Minibinder edits against a Mur ligase C-terminal domain-containing protein

The target was a Mur ligase C-terminal domain-containing protein from a Pseudomonadota bacterium.

Target sequence: MMREIVVDVDAARRQDLLGTPRGIHVYDDFAHHPTAVRETLLALRARHPEGRLIAVFEPRSATACRKLHQDDYPPAFAAADVTLLAPLGRGNLPTSEVLDVEAVAAAIRTGGGVAEALGSHERILERVEELARPGDVVALLSNGAFGGVPRRLLERLGASG

Starting binder sequence: MKRRDKQGNLVEIEIGKNSAELTYIANGIILRLRGKPEKVSDFFDKIVNADEVEIELDDDDNLYLFLENEDFVVELLSTPDPVFIREAR

The predicted pose of the binder on its target:
């Protein structure tokens, strides 16, 4: 059955710097395909060459939730100093076809990187608070909803300062 | 004007004075992109020239479109509100 959708591209918004609480640069971006993730992180690295880059990724699009791209995600995060993987933002995919975020984290670690797959949005927030320091860049890679993580992170980092 | 992407899917563009609309039919989805002629024309050309295309529409009416070749990477995410576009290279 064909499904139809109409999209107004003139209403498009950019996701960019959300704020700098305590000197921590918090970015929100919807990059999902491994190629787009890699390019986004490289651009942020170039913009902030001296700070650490903490990437936080919520696989949510049907493409990002699928195992099909499993092997492409570890190298996509290579520019990040720390990669935190959230639980899939979607259910209802067959287990055999679903992206294995723990395996992505393990592959990053095997390649010499630092990565954790975390079990909840609250754990993501706690971990970023534990890790982030003035000068760091936190890149939140999701479609903007992310269980309210972008807003909640800004609030928590701002309240701490 | 009608063209086909590299997988043979139909893409059509209608250009008016102040607006344009393309229609792209792929993966069981009829996508209509509307906007200023230059923006819609750019998407039309990228669809025609993309080596890799991913298009999906989930149960909540979120559309995801990914277009890639050696010259560009484009992502479009449309939720009921808002629409996001990322373009690189």

Nothing was measured experimentally; all structures and binding effects were computational predictions.

The first mutant, Leu33Met in binder strand 4, left computed binding about the same. Leucine had rested against target Val7, whereas methionine lay against target Val9, apparently an even trade of hydrophobic contacts. The starting design remained the current lead.

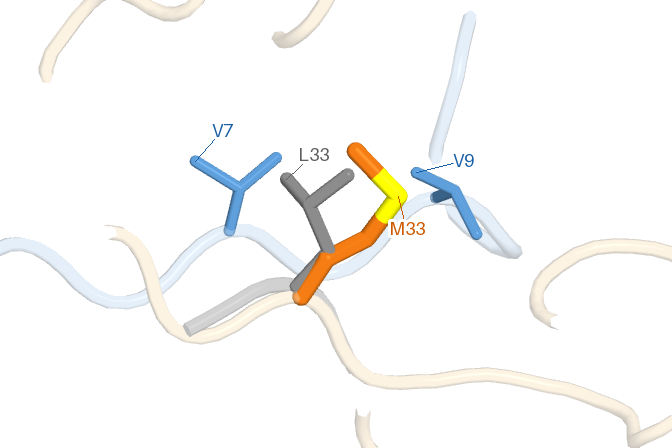
Leu33Met, with the old side chain in gray, the new one in orange and target Val7 and Val9 in blue. The close-ups each come from a single predicted structure, whose polar contacts are dashed; the description keeps to bonds found in a majority of the models.

Phe84Met, in binder strand 8, also made little difference to predicted binding and was not kept. Methionine met target Arg13, Gln15 and Phe30 just as the ring had, suggesting that a flexible nonpolar chain could do the same job. Binder Lys39 lost its hydrogen bond to the backbone of target Val9.

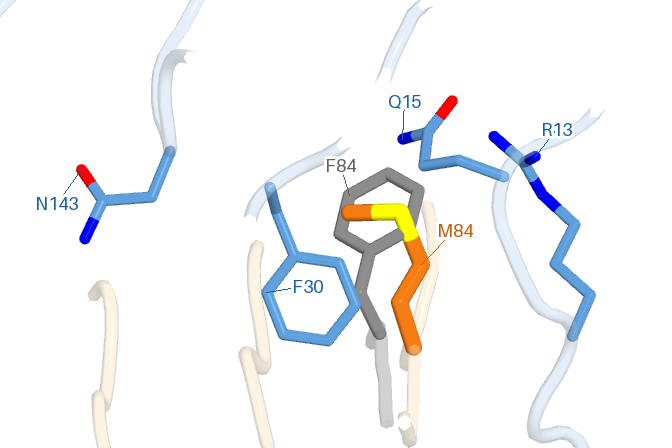
Phe84Met beside target Arg13, Gln15, Phe30 and Asn143.

With Ala88Phe, farther along strand 8, computed binding went up. Alanine had only grazed target Glu39, while phenylalanine lay against both Ala36 and Glu39 of the target helix, probably covering surface that a methyl group could not reach. Binder Arg86 also gained a salt bridge to target Asp29. This mutant became the current lead.

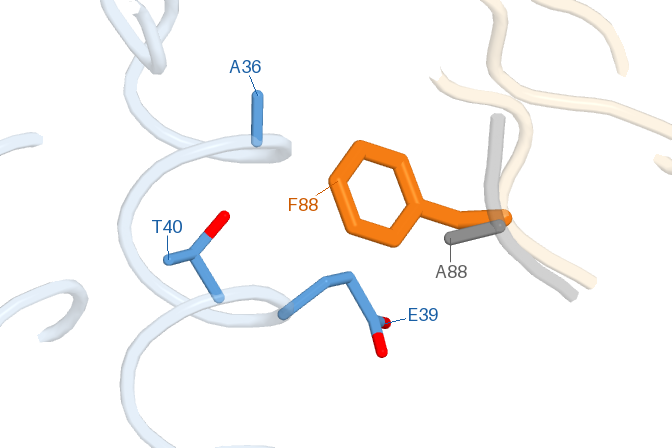
Ala88Phe with target Ala36, Glu39 and Thr40.

A mutant combining Gly35Asn, Phe43Trp and Glu54Arg was predicted to bind far more weakly and was discarded. In the current lead, binder Gly35 had skimmed target residues 8 to 10, Phe43 in the binder's helix had touched target Val9, and binder Glu54 had hydrogen-bonded to target His69. Added bulk or the charge reversal could have been responsible, but the mutant could not be placed reliably on the target, and no edit could be singled out.

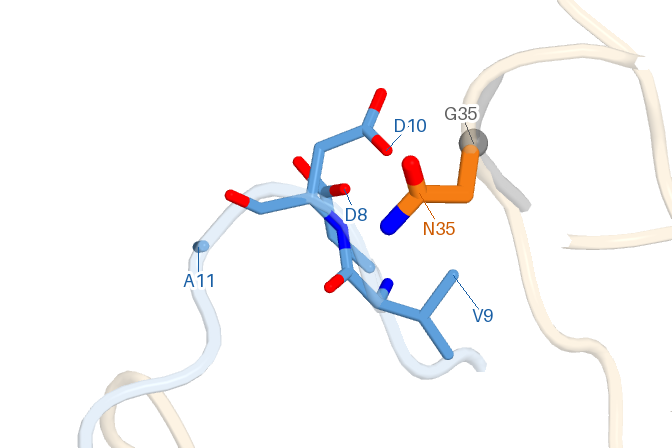
Gly35Asn overlaid on the current lead's pose, near target Asp8, Val9, Asp10 and Ala11.

Glu56Tyr, in binder strand 5, sent computed binding down and was dropped. Glutamate had formed a salt bridge with target Arg90 and a hydrogen bond to the backbone of target Ala62. Tyrosine lay against target Ala62 and Thr63 but made neither bond, which suggested that this site preferred a carboxylate to a large neutral ring.

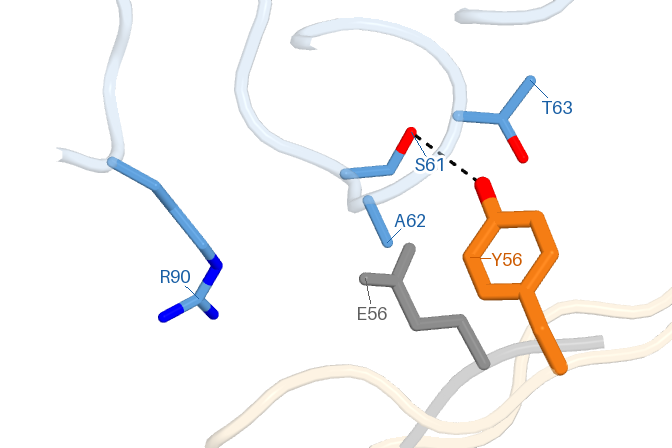
Glu56Tyr among target Ser61, Ala62, Thr63 and Arg90.

After Asp61Pro in binder strand 6, predicted binding was essentially unchanged, and the current lead stayed. The aspartate's salt bridge to target Arg3 gave way to a faint contact, so that charge pair seemed dispensable.

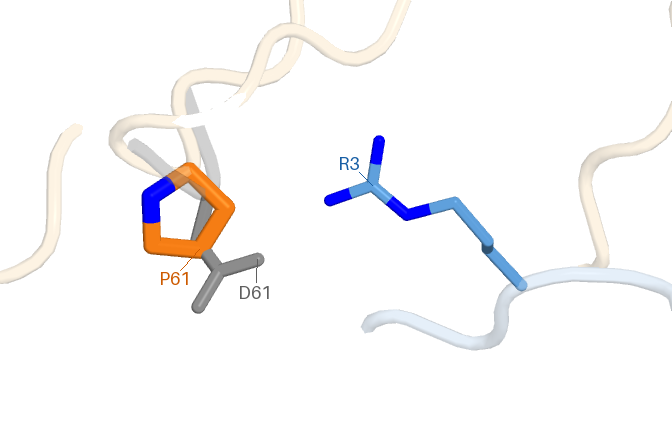
Asp61Pro next to target Arg3.

Glu54Leu, in binder strand 5, held computed binding level and was not adopted. Leucine kept the contact with target Thr63 but could not hydrogen-bond to target His69. That bond may have contributed little, as often happens when water competes for polar groups.

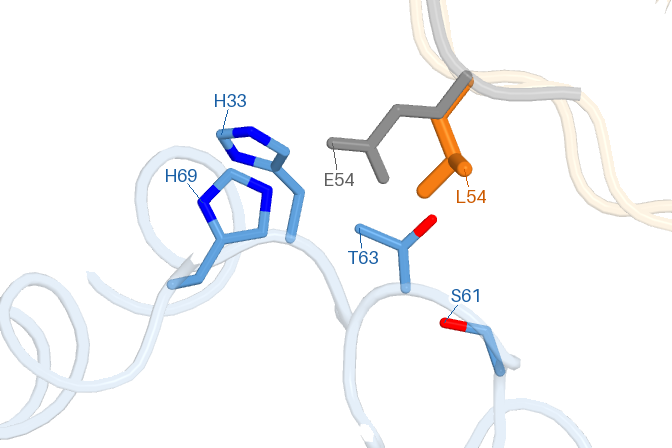
Glu54Leu with target His33, Ser61, Thr63 and His69.

The Phe66Thr mutant, altered in strand 6, was predicted to bind more weakly and was set aside. Threonine still touched target His33 and added a hydrogen bond to target His32, but binder Glu52 and Glu54 lost their hydrogen bonds to target His33 and His69, respectively. The aromatic ring may have supported this histidine-rich patch better than a small polar side chain could.

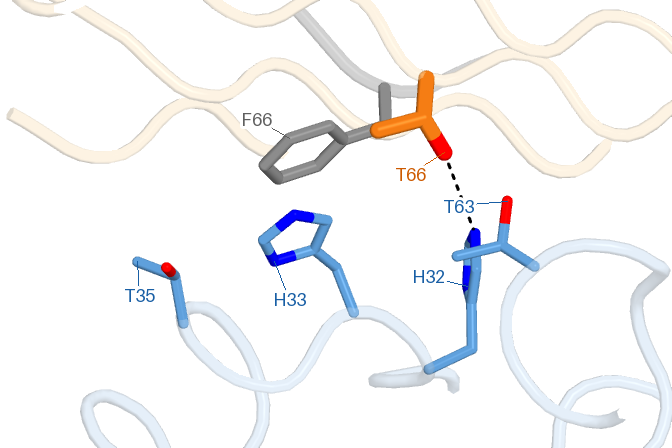
Phe66Thr near target His32, His33, Thr35 and Thr63.

When Lys39Ser, Asp58Glu and Leu76Asp were made together, computed binding went down sharply, and none was kept. No dependable bound arrangement emerged. Previously, binder Lys39 had touched target Val9, binder Asp58 had paired with target Arg60, and Leu76 in binder strand 7 had rested on target Val7. A charge beside that hydrophobic valine was a plausible cause, although it was never tested alone.

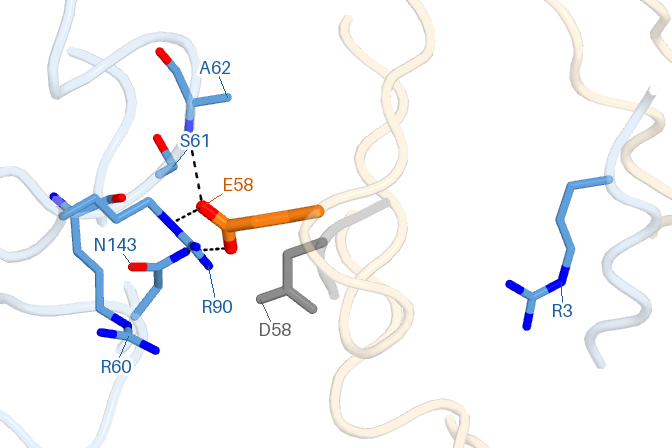
Asp58Glu with target residues including Arg3, Arg60 and Arg90.

Leu31Val, Glu56Gln and Phe66Pro together gave a mutant predicted to bind far more weakly, so the current lead stood. The mutant's position on the target was too uncertain to show new contacts. The edits shortened a side chain touching target Val7, neutralized the partner of target Arg90 and removed the ring beside target His33. Proline, lacking a backbone NH, might also have disrupted binder strand 6, but these effects could not be separated.

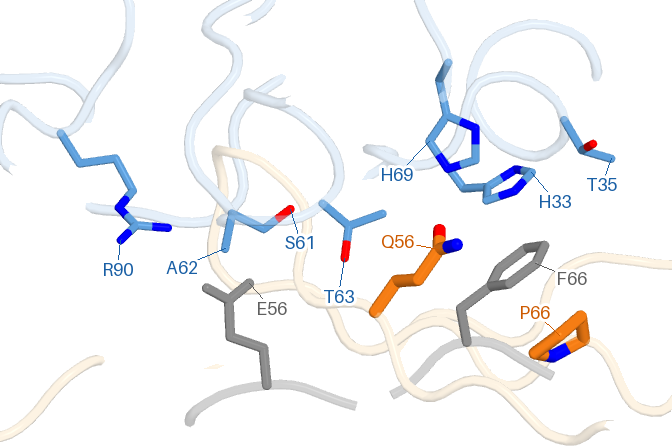
Glu56Gln and Phe66Pro overlaid on the current lead's pose, with target residues including His33, Ala62 and Arg90.

Glu56Asp made computed binding go up and joined Ala88Phe in the current lead. Aspartate preserved the contacts with target Ser61 and Ala62, the hydrogen bond to the latter's backbone and the salt bridge to target Arg90. Nearby, binder Glu54 gained a hydrogen bond to target Thr63. The shorter acid may have fitted more comfortably, though its own contacts did not explain the gain.

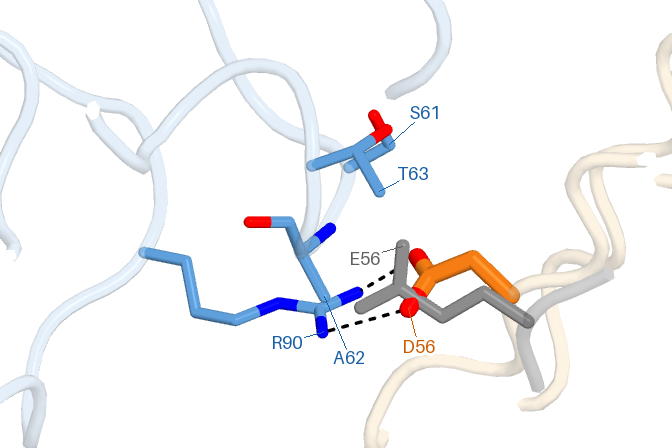
Glu56Asp among target Ser61, Ala62, Thr63 and Arg90.

The combination of Ile25Phe, Asn69Gly and Val73Ile was predicted to bind about as tightly as the current lead and was not retained. Binder Phe25 made fuller contact with target Met2 than isoleucine had, while binder Ile73 only brushed target Thr35, where valine had rested. Binder position 69 had no consistent target contact either way. Small gains and losses may have cancelled.

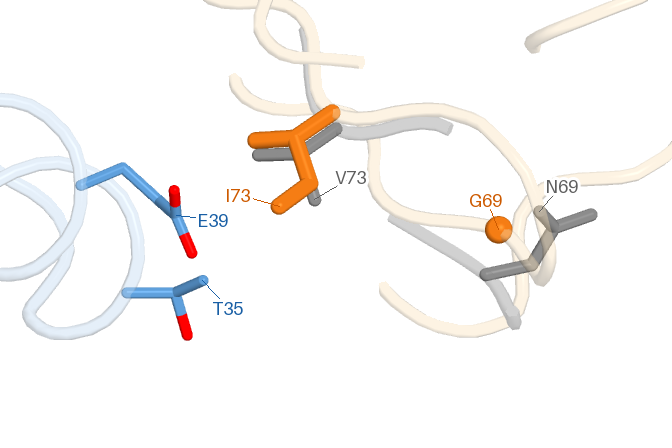
Val73Ile and Asn69Gly with target Thr35 and Glu39.

With Ile29Leu, Leu63Gly and Ile85Gln, computed binding went down, and the edits were dropped. Binder Leu29 gained contact with target Arg3, but binder Gly63 scarcely reached target Ile5. Binder Gln85 made a backbone hydrogen bond to target Arg13 while giving up isoleucine's contacts with target Val9 and Ala12. Thinner hydrophobic cover near the target's N-terminus may have outweighed the gains, though no single edit was isolated.

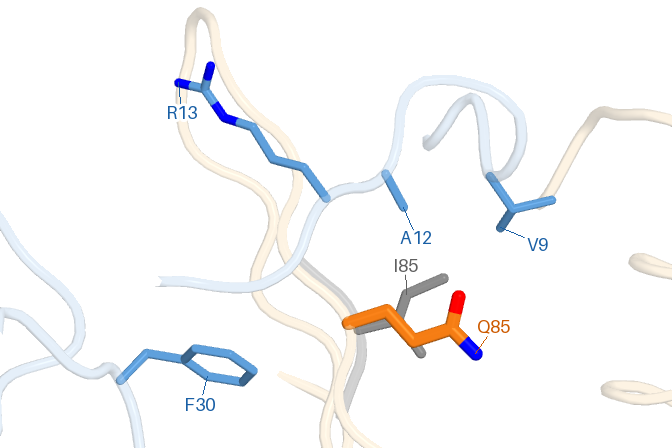
Ile85Gln beside target Val9, Ala12, Arg13 and Phe30.

The mutant carrying Asp61Gly, Glu75Asp and Pro82Asn was predicted to bind more tightly and became the current lead. Binder position 61 lost its salt bridge to target Arg3, but binder Asp59 took it over. In binder strand 7, Asp75 kept only the contact with target Phe30, losing glutamate's hydrogen bonds to the backbone of target His32 and His33. Binder Tyr64, however, gained one to that His32 backbone. In binder strand 8, Asn82 added a hydrogen bond to target Arg13, which proline had simply leaned against. The new bonds may have helped, but the gain belonged to the edits as a set.

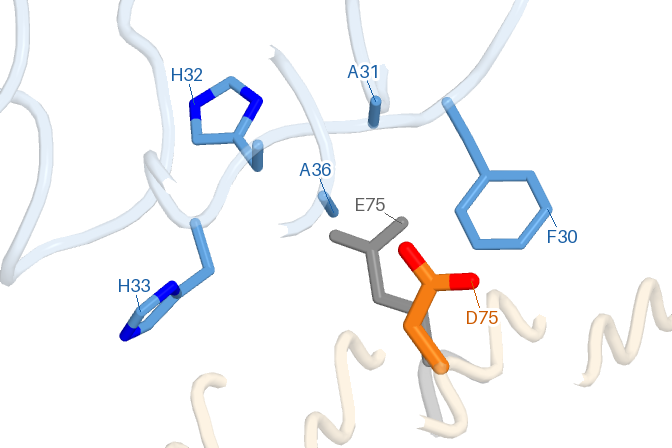
Glu75Asp with target Phe30, Ala31, His32, His33 and Ala36.

Phe66Tyr left computed binding steady and was not carried forward. Tyrosine stayed against target His33 and hydrogen-bonded to it, but lost contact with target Thr35 and Ala36. Taken with the threonine result, this suggested that the ring mattered more than an added hydrogen bond.

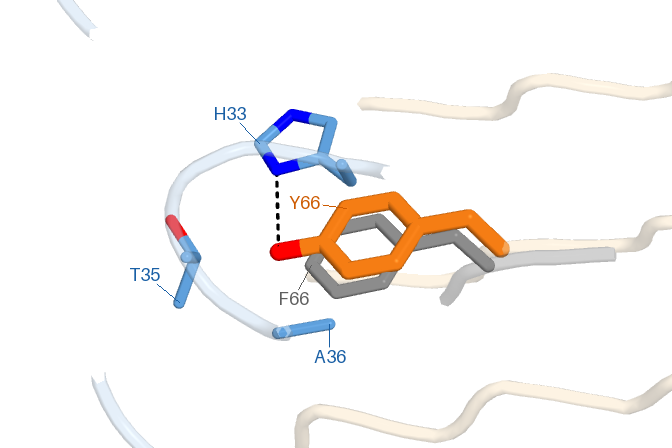
Phe66Tyr near target His33, Thr35 and Ala36.

Ile30Trp, in binder strand 4, brought no clear change in predicted binding and was not kept. Tryptophan retained the contacts with target Met2 and Glu4 and the backbone hydrogen bonds to target Arg3 and Ile5, while binder Leu31 lost touch with target Val7. Strand pairing probably counted for more here than side-chain size.

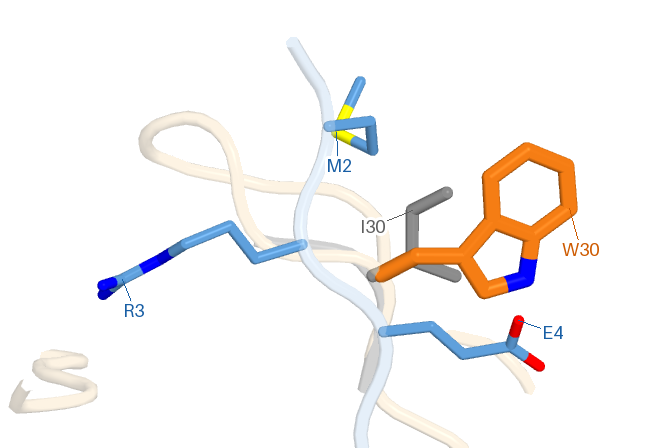
Ile30Trp beside target Met2, Arg3 and Glu4.

The best design overall carried Glu56Asp, Asp61Gly, Glu75Asp, Pro82Asn and Ala88Phe. It was predicted to bind far more tightly than the starting design, and its interface was modelled with confidence.

Final binder sequence: MKRRDKQGNLVEIEIGKNSAELTYIANGIILRLRGKPEKVSDFFDKIVNADEVEIDLDDDGNLYLFLENEDFVVDLLSTPDNVFIREFR

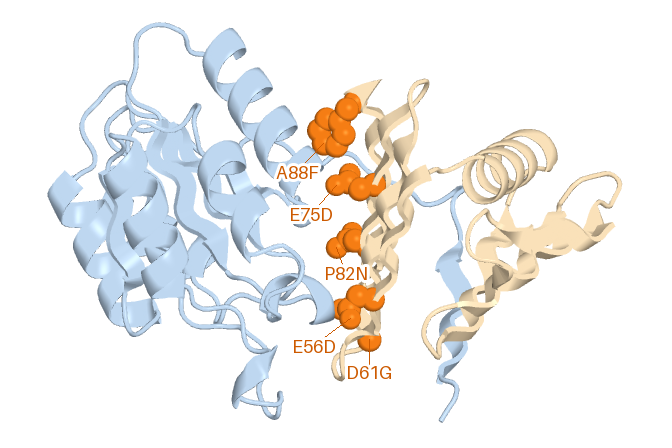
The whole final complex, with the target in pale blue, the binder in pale orange and side chains that differ from the start as orange spheres.

Overall, the predictions favored a binder whose residues 28 to 34 paired backbone to backbone with target residues 3 to 9. Hydrophobic side chains at binder positions 31, 33, 43, 63, 76, 83 and 85 covered target Ile5, Val7, Val9 and Ala12. Beyond that strand, the predictions favored an acid, preferably aspartate, at binder position 56 facing target Arg90, an aromatic ring at binder position 66 against target His33, and phenylalanine at binder position 88 over target Ala36 and Glu39. Binder Gly61, Asp75 and Asn82 were favored as a group. The predictions argued against tyrosine at binder position 56 and threonine at 66. Less certainly, because the edits came in combinations, they also argued against proline at 66 and against crowding, stripping or adding polar groups to the binder's hydrophobic face.